Researcher: The surface in question is a patch of loops, strands and neighbouring helices on a UpxY family transcription antiterminator from Bacteroidia. The target sequence is: MPHKWYAIYTRSRYEKRVEKFLREKEVEVYLPLMRVFRRWSDRMKRVEVPLFNSYLFVRTHPSDQRHYYNILQTPGVVRFITFEGQPVPVPDHQIDALQRLSAEGYDLEPADKPLTPGTPVEIKQGPLKGIRGEVLSAGTNKFLIIQIDSLDKSIQVKIPPALVEPTKEV

The minibinder meant to cover it has 65 residues and starts as: NKRKKIIIKLMEELYDIYMEYVFKIWELQDKSEDEDNIEFLDELFQFGKDIYIKIYDFLKALLNQ

Co-folded model of the target and the binder:
Amino acid sequence: MPHKWYAIYTRSRYEKRVEKFLREKEVEVYLPLMRVFRRWSDRMKRVEVPLFNSYLFVRTHPSDQRHYYNILQTPGVVRFITFEGQPVPVPDHQIDALQRLSAEGYDLEPADKPLTPGTPVEIKQGPLKGIRGEVLSAGTNKFLIIQIDSLDKSIQVKIPPALVEPTKEV
Amino acid sequence: NKRKKIIIKLMEELYDIYMEYVFKIWELQDKSEDEDNIEFLDELFQFGKDIYIKIYDFLKALLNQ
Repeated sequence: MPHKWYAIYTRSRYEKRVEKFLREKEVEVYLPLMRVFRRWSDRMKRVEVPLFNSYLFVRTHPSDQRHYYNILQTPGVVRFITFEGQPVPVPDHQIDALQRLSAEGYDLEPADKPLTPGTPVEIKQGPLKGIRGEVLSAGTNKFLIIQIDSLDKSIQVKIPPALVEPTKEV
Repeated sequence: NKRKKIIIKLMEELYDIYMEYVFKIWELQDKSEDEDNIEFLDELFQFGKDIYIKIYDFLKALLNQ
């Protein structure tokens, strides 16, 4: 089977340590971060903290018991996120979107699941071309929403309104 | 089928029990000031994780039959 992205649950405040341990074992891992300001001495310092407490993503195929146990035995890892007893893949395009948005300097933020669906959109140009999601407007601001259903979590990213166009495709 | 639904239900209940065990271990570690106790609780966490994995894997194998 091909490798896919899966979410794992970790001990709180161990996400960066778990990411490091997994990388040392050559496991492909992604820990989404958000930028926040923290007081440091008598200054404000920008720091990166986990976007979702206790979650990170690994690219693997857990039907291979060697890969499965290697990840599970990592200190601070609790389990894979499962549905009906099986690890649930996260669609590659969602992880790709988060990684590309961060690489282009956009701030990822956790969001509540919207009460009403947003407008389906696609980014049509530039280094983010092809990213799809739903857009919600709040005043003059537009927010791209990415929902990761297996975790019941949503991410919002403030985007320039001109970057997105409505799409007929879901 | 009825057997598959029972197995899935047991896997969900196993998960709930395991998470309660894990959270209790971490709660006890957060209250402890003794490094030997913290290490012992880490050993209990790893032991409980190993047991959970074995039971989970058994149930998963039954589910796939």

Modeller: Every structure and binding outcome here is computed, and none is measured.

Researcher: If we change binder lysine 49 to arginine, do we lose affinity?

Modeller: Yes, predicted affinity falls. Neither the start nor this variant can be placed reliably on the target, so contacts cannot tell us why. The start remains our working design, the best so far and the base for the next edit.

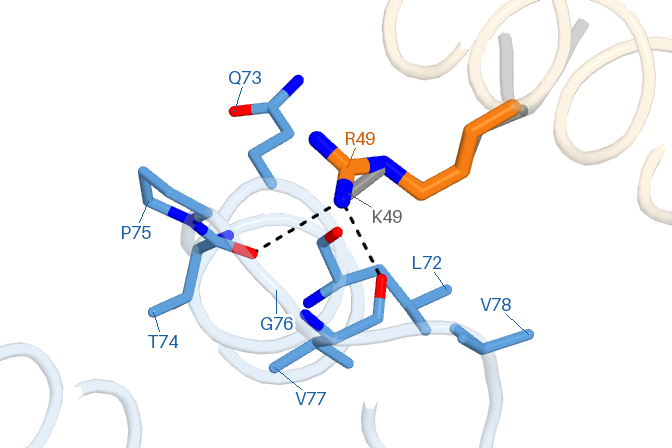
Binder lysine 49 to arginine near target Leu72 through Val78, with the old side chain gray, the new one orange and target residues blue. Only one of the repeated predictions is pictured each time, with dashes for its possible hydrogen bonds; the description keeps to bonds found in a majority of the models.

Researcher: Which way does binding move with isoleucine 8 to lysine?

Modeller: Downward, in the prediction. A hydrophobic side chain in the binder's first helix becomes charged, but with no dependable arrangement of the complex, the cause is open. The edit is dropped.

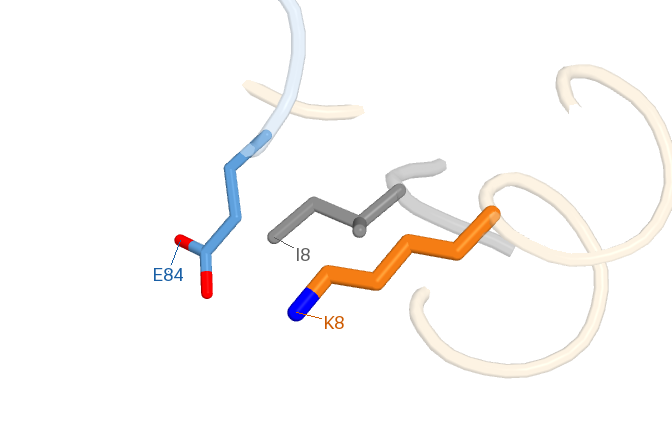
Binder isoleucine 8 to lysine, with target Glu84.

Researcher: Would isoleucine 8 to lysine together with glutamine 29 to methionine bind better or worse than the working design?

Modeller: Worse, as modelled. The binder's placement is still uncertain, so neither first-helix edit can be tied to a contact. We keep the start.

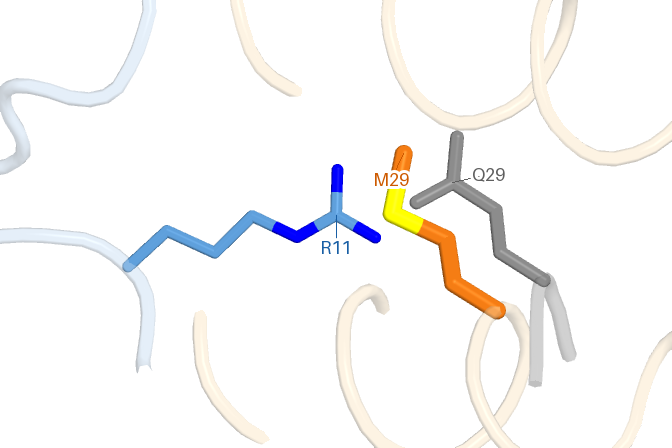
Binder glutamine 29 to methionine, with target Arg11.

Researcher: Does tryptophan 26 to aspartate leave binding increased, decreased or unchanged?

Modeller: Greatly increased, by prediction, and the binder now has a well-defined position. From the first helix, Asp26 forms a salt bridge with target Arg11, rests against target Ser12 and hydrogen-bonds to its backbone. A small carboxylate probably suits this positively charged loop much better than a bulky ring. This variant becomes the working design.

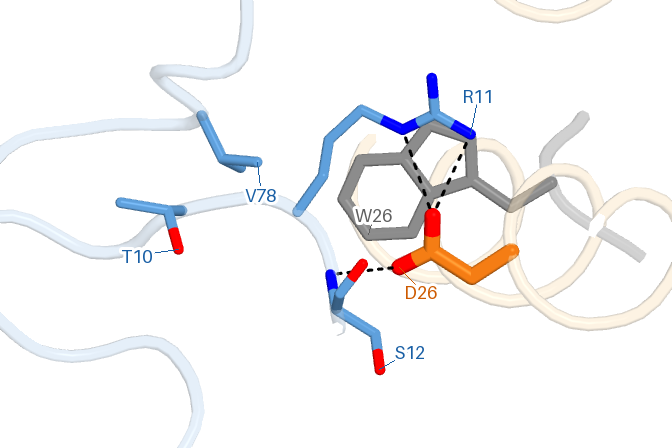
Binder tryptophan 26 to aspartate, with target Thr10, Arg11, Ser12 and Val78.

Researcher: How does leucine 41 to alanine stack up against that design?

Modeller: Behind it on predicted binding. Both side chains only graze target Arg11 from the binder's second helix, so the contacts don't explain the loss. Leucine may help support the binder's own fold, and it stays.

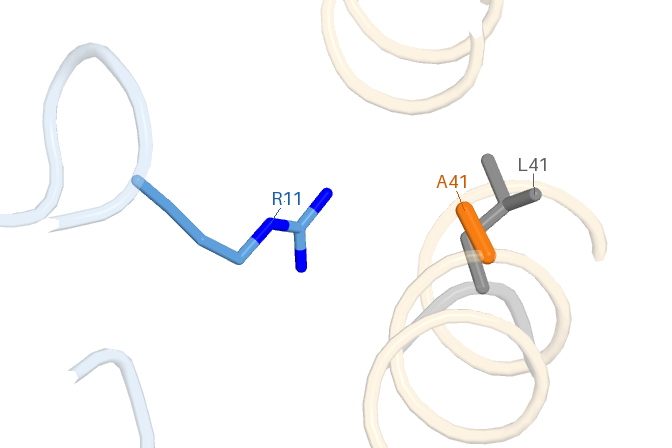
Binder leucine 41 to alanine, with target Arg11.

Researcher: If we change tyrosine 15 to phenylalanine and methionine 19 to leucine, do we lose affinity?

Modeller: No, predicted affinity is about the same. In the first helix, Phe15 still lies against target Arg79 but loses tyrosine's hydrogen bond to it. Leu19 keeps methionine's contact with target Tyr9 but not with Val78. Elsewhere, binder Asp57 meets target Tyr69. The losses may be minor or offset by that gain, and neither edit is carried forward.

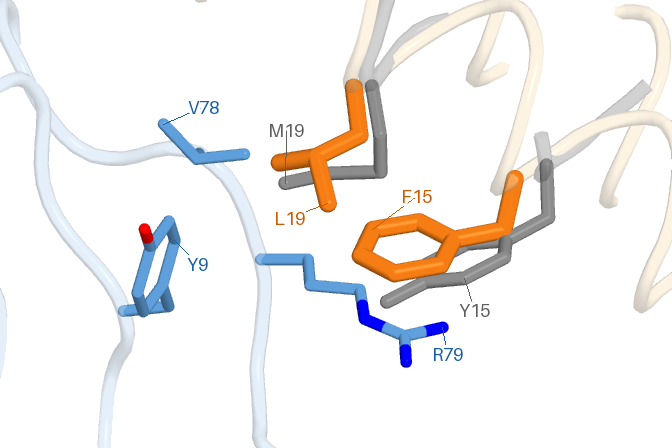
Binder methionine 19 to leucine and tyrosine 15 to phenylalanine, with target Tyr9, Val78 and Arg79.

Researcher: With Asp26 in the binder, which way does lysine 49 to arginine move binding?

Modeller: Downward: modelled binding deteriorates. Lys49, in the second helix, hydrogen-bonds to the backbone of target Leu72, Thr74 and Val77. Arginine keeps those bonds and adds bonding and packing with target Gln73, while binder Met11, Ile53 and Asp57 gain contacts with target Gly85, Tyr69 and Tyr68, respectively. Those additions don't explain a loss. Perhaps lysine's compact tip fits the backbone carbonyls with less strain. Lys49 stays.

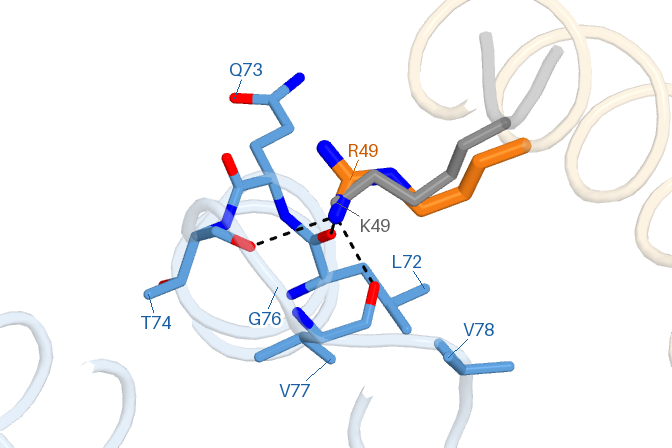
Binder lysine 49 to arginine, with target Leu72, Gln73, Thr74 and Val77.

Researcher: Would aspartate 26 to phenylalanine bind better or worse?

Modeller: Far worse, the prediction says, and the binder no longer has a reliable placement. Phenylalanine can supply neither the salt bridge to target Arg11 nor the hydrogen bond to target Ser12. Like the original tryptophan, it suggests that a large aromatic suits this loop poorly. We keep Asp26.

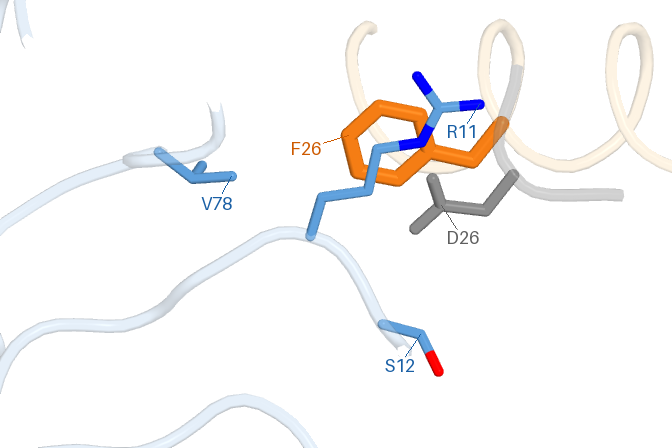
Binder aspartate 26 to phenylalanine, with target Arg11, Ser12 and Val78.

Researcher: How would you classify the effect of phenylalanine 45 to glutamate on binding?

Modeller: Sharply decreased, as computed. Phe45, in the second helix, sits against target Arg11, Gly76 and Val78, whereas with glutamate the docking becomes uncertain. Despite the nearby arginine, this spot seems to need a broad nonpolar surface, and burying a charge is costly. Phe45 is retained.

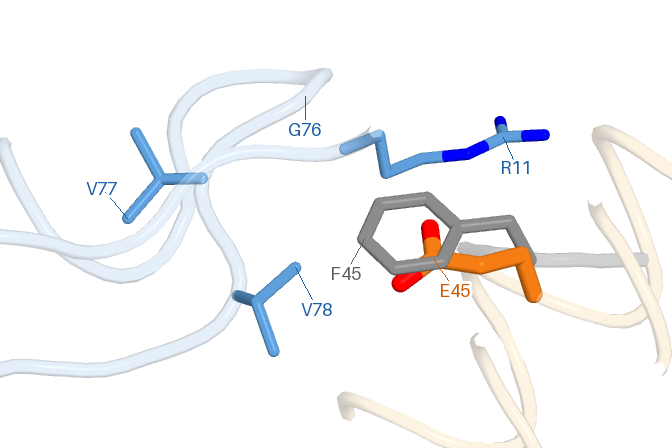
Binder phenylalanine 45 to glutamate, with target Arg11, Gly76, Val77 and Val78.

Researcher: How does isoleucine 53 to tyrosine compare with the working design?

Modeller: Ahead of it on predicted binding. Ile53, in the second helix, leans on target Leu72. Tyrosine preserves that contact and adds a hydrogen bond to the backbone of target Val78. Its ring probably takes over the packing while carrying a hydroxyl within reach of the strand. Tyr53 joins the working design.

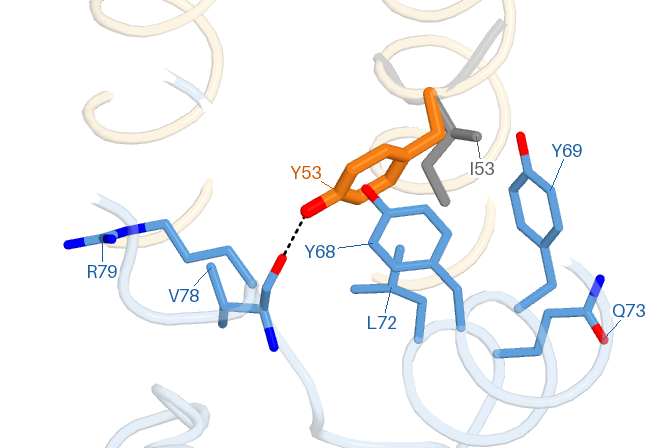
Binder isoleucine 53 to tyrosine, with target residues including Tyr69, Leu72 and Val78.

Researcher: If we change aspartate 26 to glutamine and tyrosine 56 to phenylalanine, do we lose affinity?

Modeller: Yes, affinity is expected to fall. Gln26 still touches target Ser12 but loses the bond to its backbone and the salt bridge with target Arg11. In the second helix, Tyr56 only brushes target Gly85, and Phe56 has no consistent contact. Binder Gln46 gains packing against target Pro75. The lost polar bonds are a plausible cause, though the paired edits can't be separated. Both are dropped.

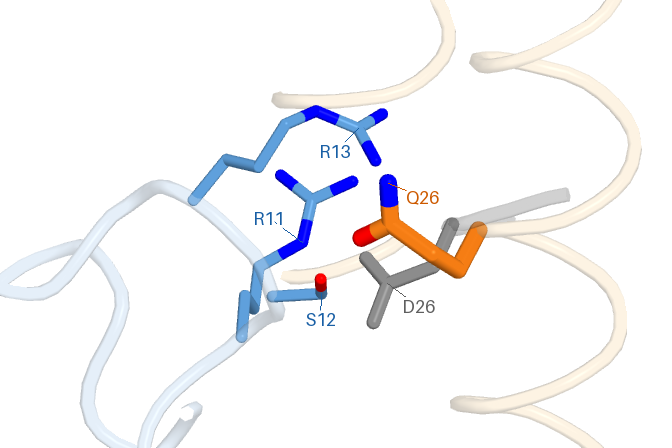
Binder aspartate 26 to glutamine, with target Arg11, Ser12 and Arg13.

Researcher: In which direction, if any, does glutamine 46 to glutamate shift binding?

Modeller: Upward: predicted binding improves. Gln46, in the second helix, merely skims the target from Gln73 to Gly76. Glu46 settles against target Pro75 and hydrogen-bonds to the backbone of Gly76. A carboxylate is a strong acceptor for a backbone NH, which may explain the gain at almost no change in size. We carry Glu46 forward.

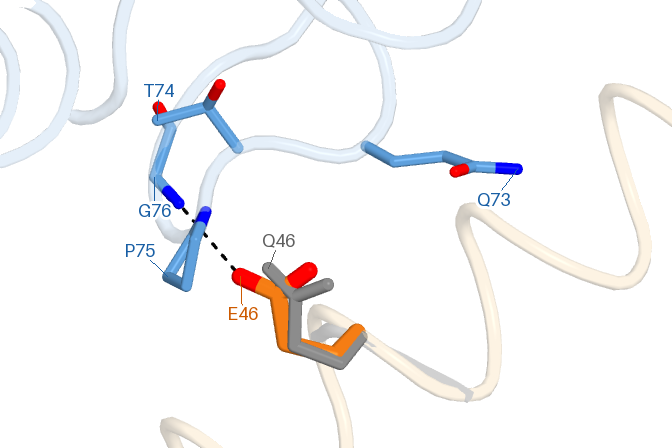
Binder glutamine 46 to glutamate, with target Gln73, Thr74, Pro75 and Gly76.

Researcher: Would the valine 22 to tyrosine variant bind better or worse?

Modeller: Much worse, as modelled. Val22, in the first helix, nestles against target Val78, while the variant has no trustworthy bound arrangement. The likely reason is crowding, with a long aromatic side chain in a space suited to a small branched one. Val22 stays.

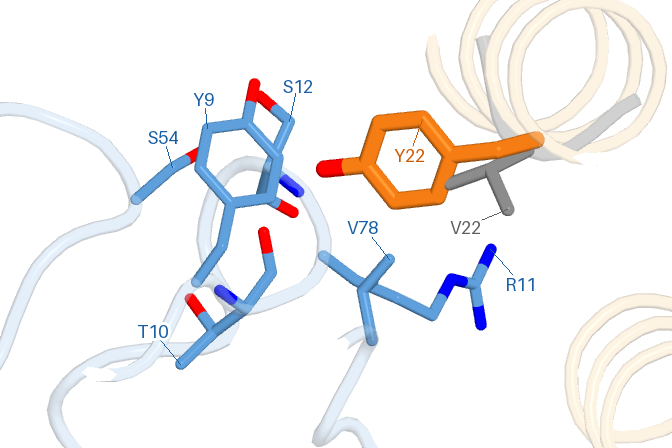
Binder valine 22 to tyrosine, overlaid on the earlier design's pose, with target residues including Tyr9, Arg11 and Val78.

Researcher: Is binding increased, decreased or unchanged by tyrosine 18 to phenylalanine?

Modeller: Decreased, by a large predicted margin. This first-helix ring still contacts target Val78, but its hydrogen bond to that residue's backbone is gone. Since the edit removes only the hydroxyl, that bond appears to be an important anchor. We keep Tyr18.

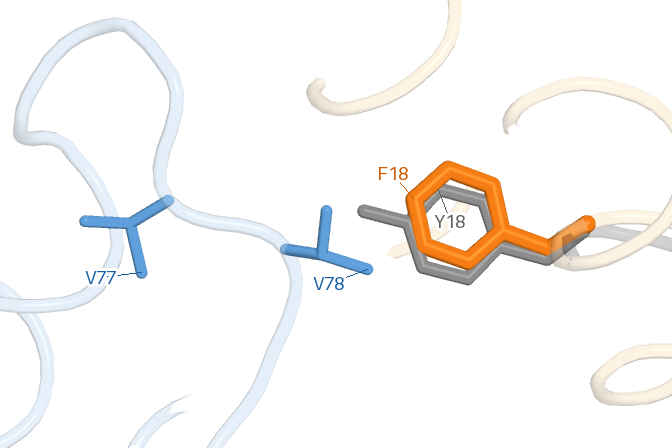
Binder tyrosine 18 to phenylalanine, with target Val77 and Val78.

Researcher: How does isoleucine 8 to lysine plus tyrosine 15 to leucine stack up?

Modeller: Ahead of the working design in computed binding. Neither side chain at position 8 holds a lasting target contact, and Leu15 only grazes target Arg79, where tyrosine packs and hydrogen-bonds. The contacts don't account for the gain. Lys8 alone fares worse in the starting design, but that is a different background, so neither first-helix edit gets individual credit. Both are carried forward.

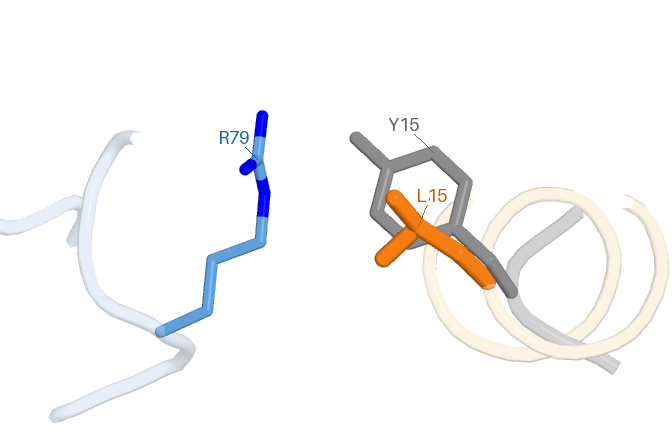
Binder tyrosine 15 to leucine, with target Arg79.

Researcher: If we change phenylalanine 45 to arginine, do we lose affinity?

Modeller: Yes, predicted affinity falls steeply, and the binder's position becomes uncertain. The edit removes the ring lying against target Arg11, Gly76 and Val78 and would bring like charges together. Since glutamate also fares badly, lost nonpolar packing is the likelier shared cause. Phe45 stays.

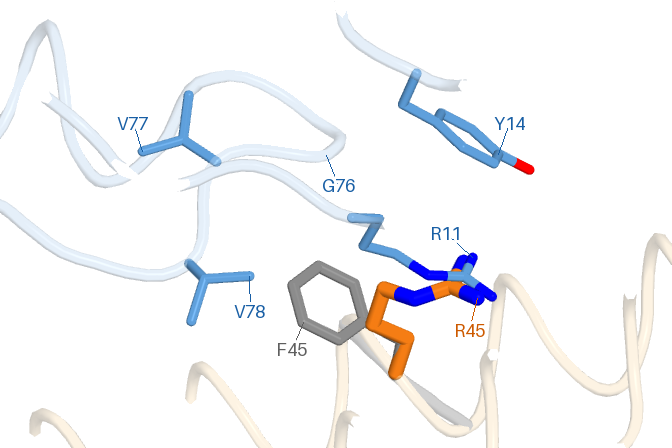
Binder phenylalanine 45 to arginine, overlaid on the earlier design's pose, with target Arg11, Tyr14, Gly76 and Val78.

Researcher: Which way does binding move with aspartate 30 to glutamine?

Modeller: Neither way to speak of, in the prediction. Asp30, in the first helix, forms a salt bridge with target Arg13, and glutamine simply rests against that residue. The bridge may be exposed to water and contribute little, or the packing may compensate. The working design keeps Asp30.

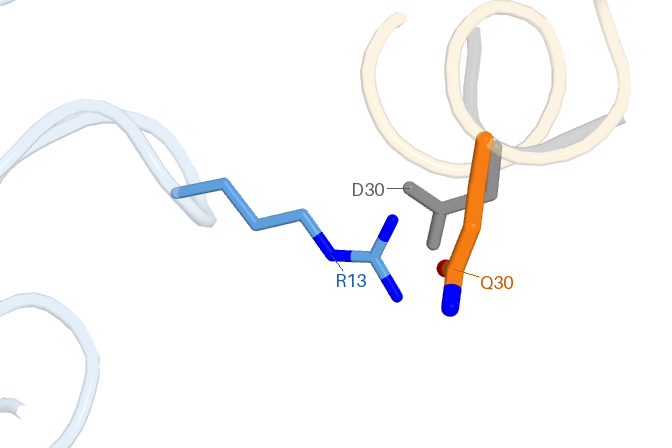
Binder aspartate 30 to glutamine, with target Arg13.

Researcher: Which design comes out best overall?

Modeller: The one combining tryptophan 26 to aspartate, isoleucine 53 to tyrosine, glutamine 46 to glutamate, isoleucine 8 to lysine and tyrosine 15 to leucine. Its predicted binding is far better than the start's, and its interface is modelled with confidence. Its sequence is: NKRKKIIKKLMEELLDIYMEYVFKIDELQDKSEDEDNIEFLDELFEFGKDIYYKIYDFLKALLNQ

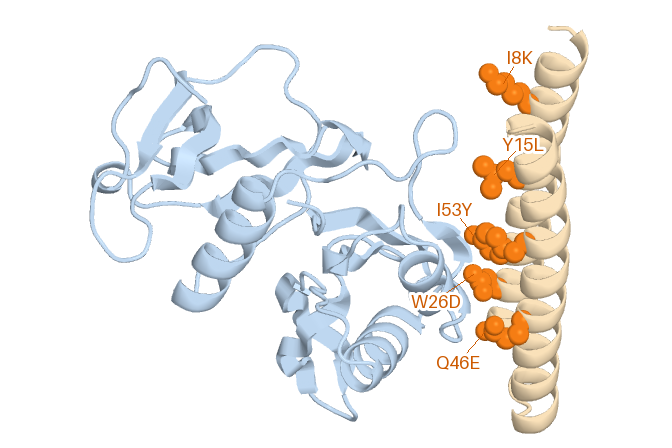
The whole final complex, with the target pale blue, the binder pale orange and side chains that differ from the start as orange spheres.

Researcher: What does this target want from a binder?

Modeller: The predictions favor a snug nonpolar centre over target Val78, with a small side chain at binder Val22 and an aromatic ring at Phe45. Beside it, binder Met19 and Phe23 cover target Tyr9, though Phe23 is untested.

They also favor hydrogen bonds to the target's backbone: from binder Tyr18 and Tyr53 to target Val78, from binder Glu46 to target Gly76, and from binder Lys49 to target Leu72, Thr74 and Val77. At target Arg11 and Ser12 they prefer a short acid, binder Asp26. Binder Gln29 and Asp42 also bond to target Arg11 and Tyr14, but no variant isolates those bonds. The salt bridge to target Arg13 and the hydrogen bond to target Arg79 look dispensable.

On the binder, the predictions argue against an aromatic at 26, either charge at 45, a bulky ring at 22, removing the hydroxyl at 18 and trimming Leu41 to alanine. They also prefer lysine to arginine at 49, even though arginine touches more of the target.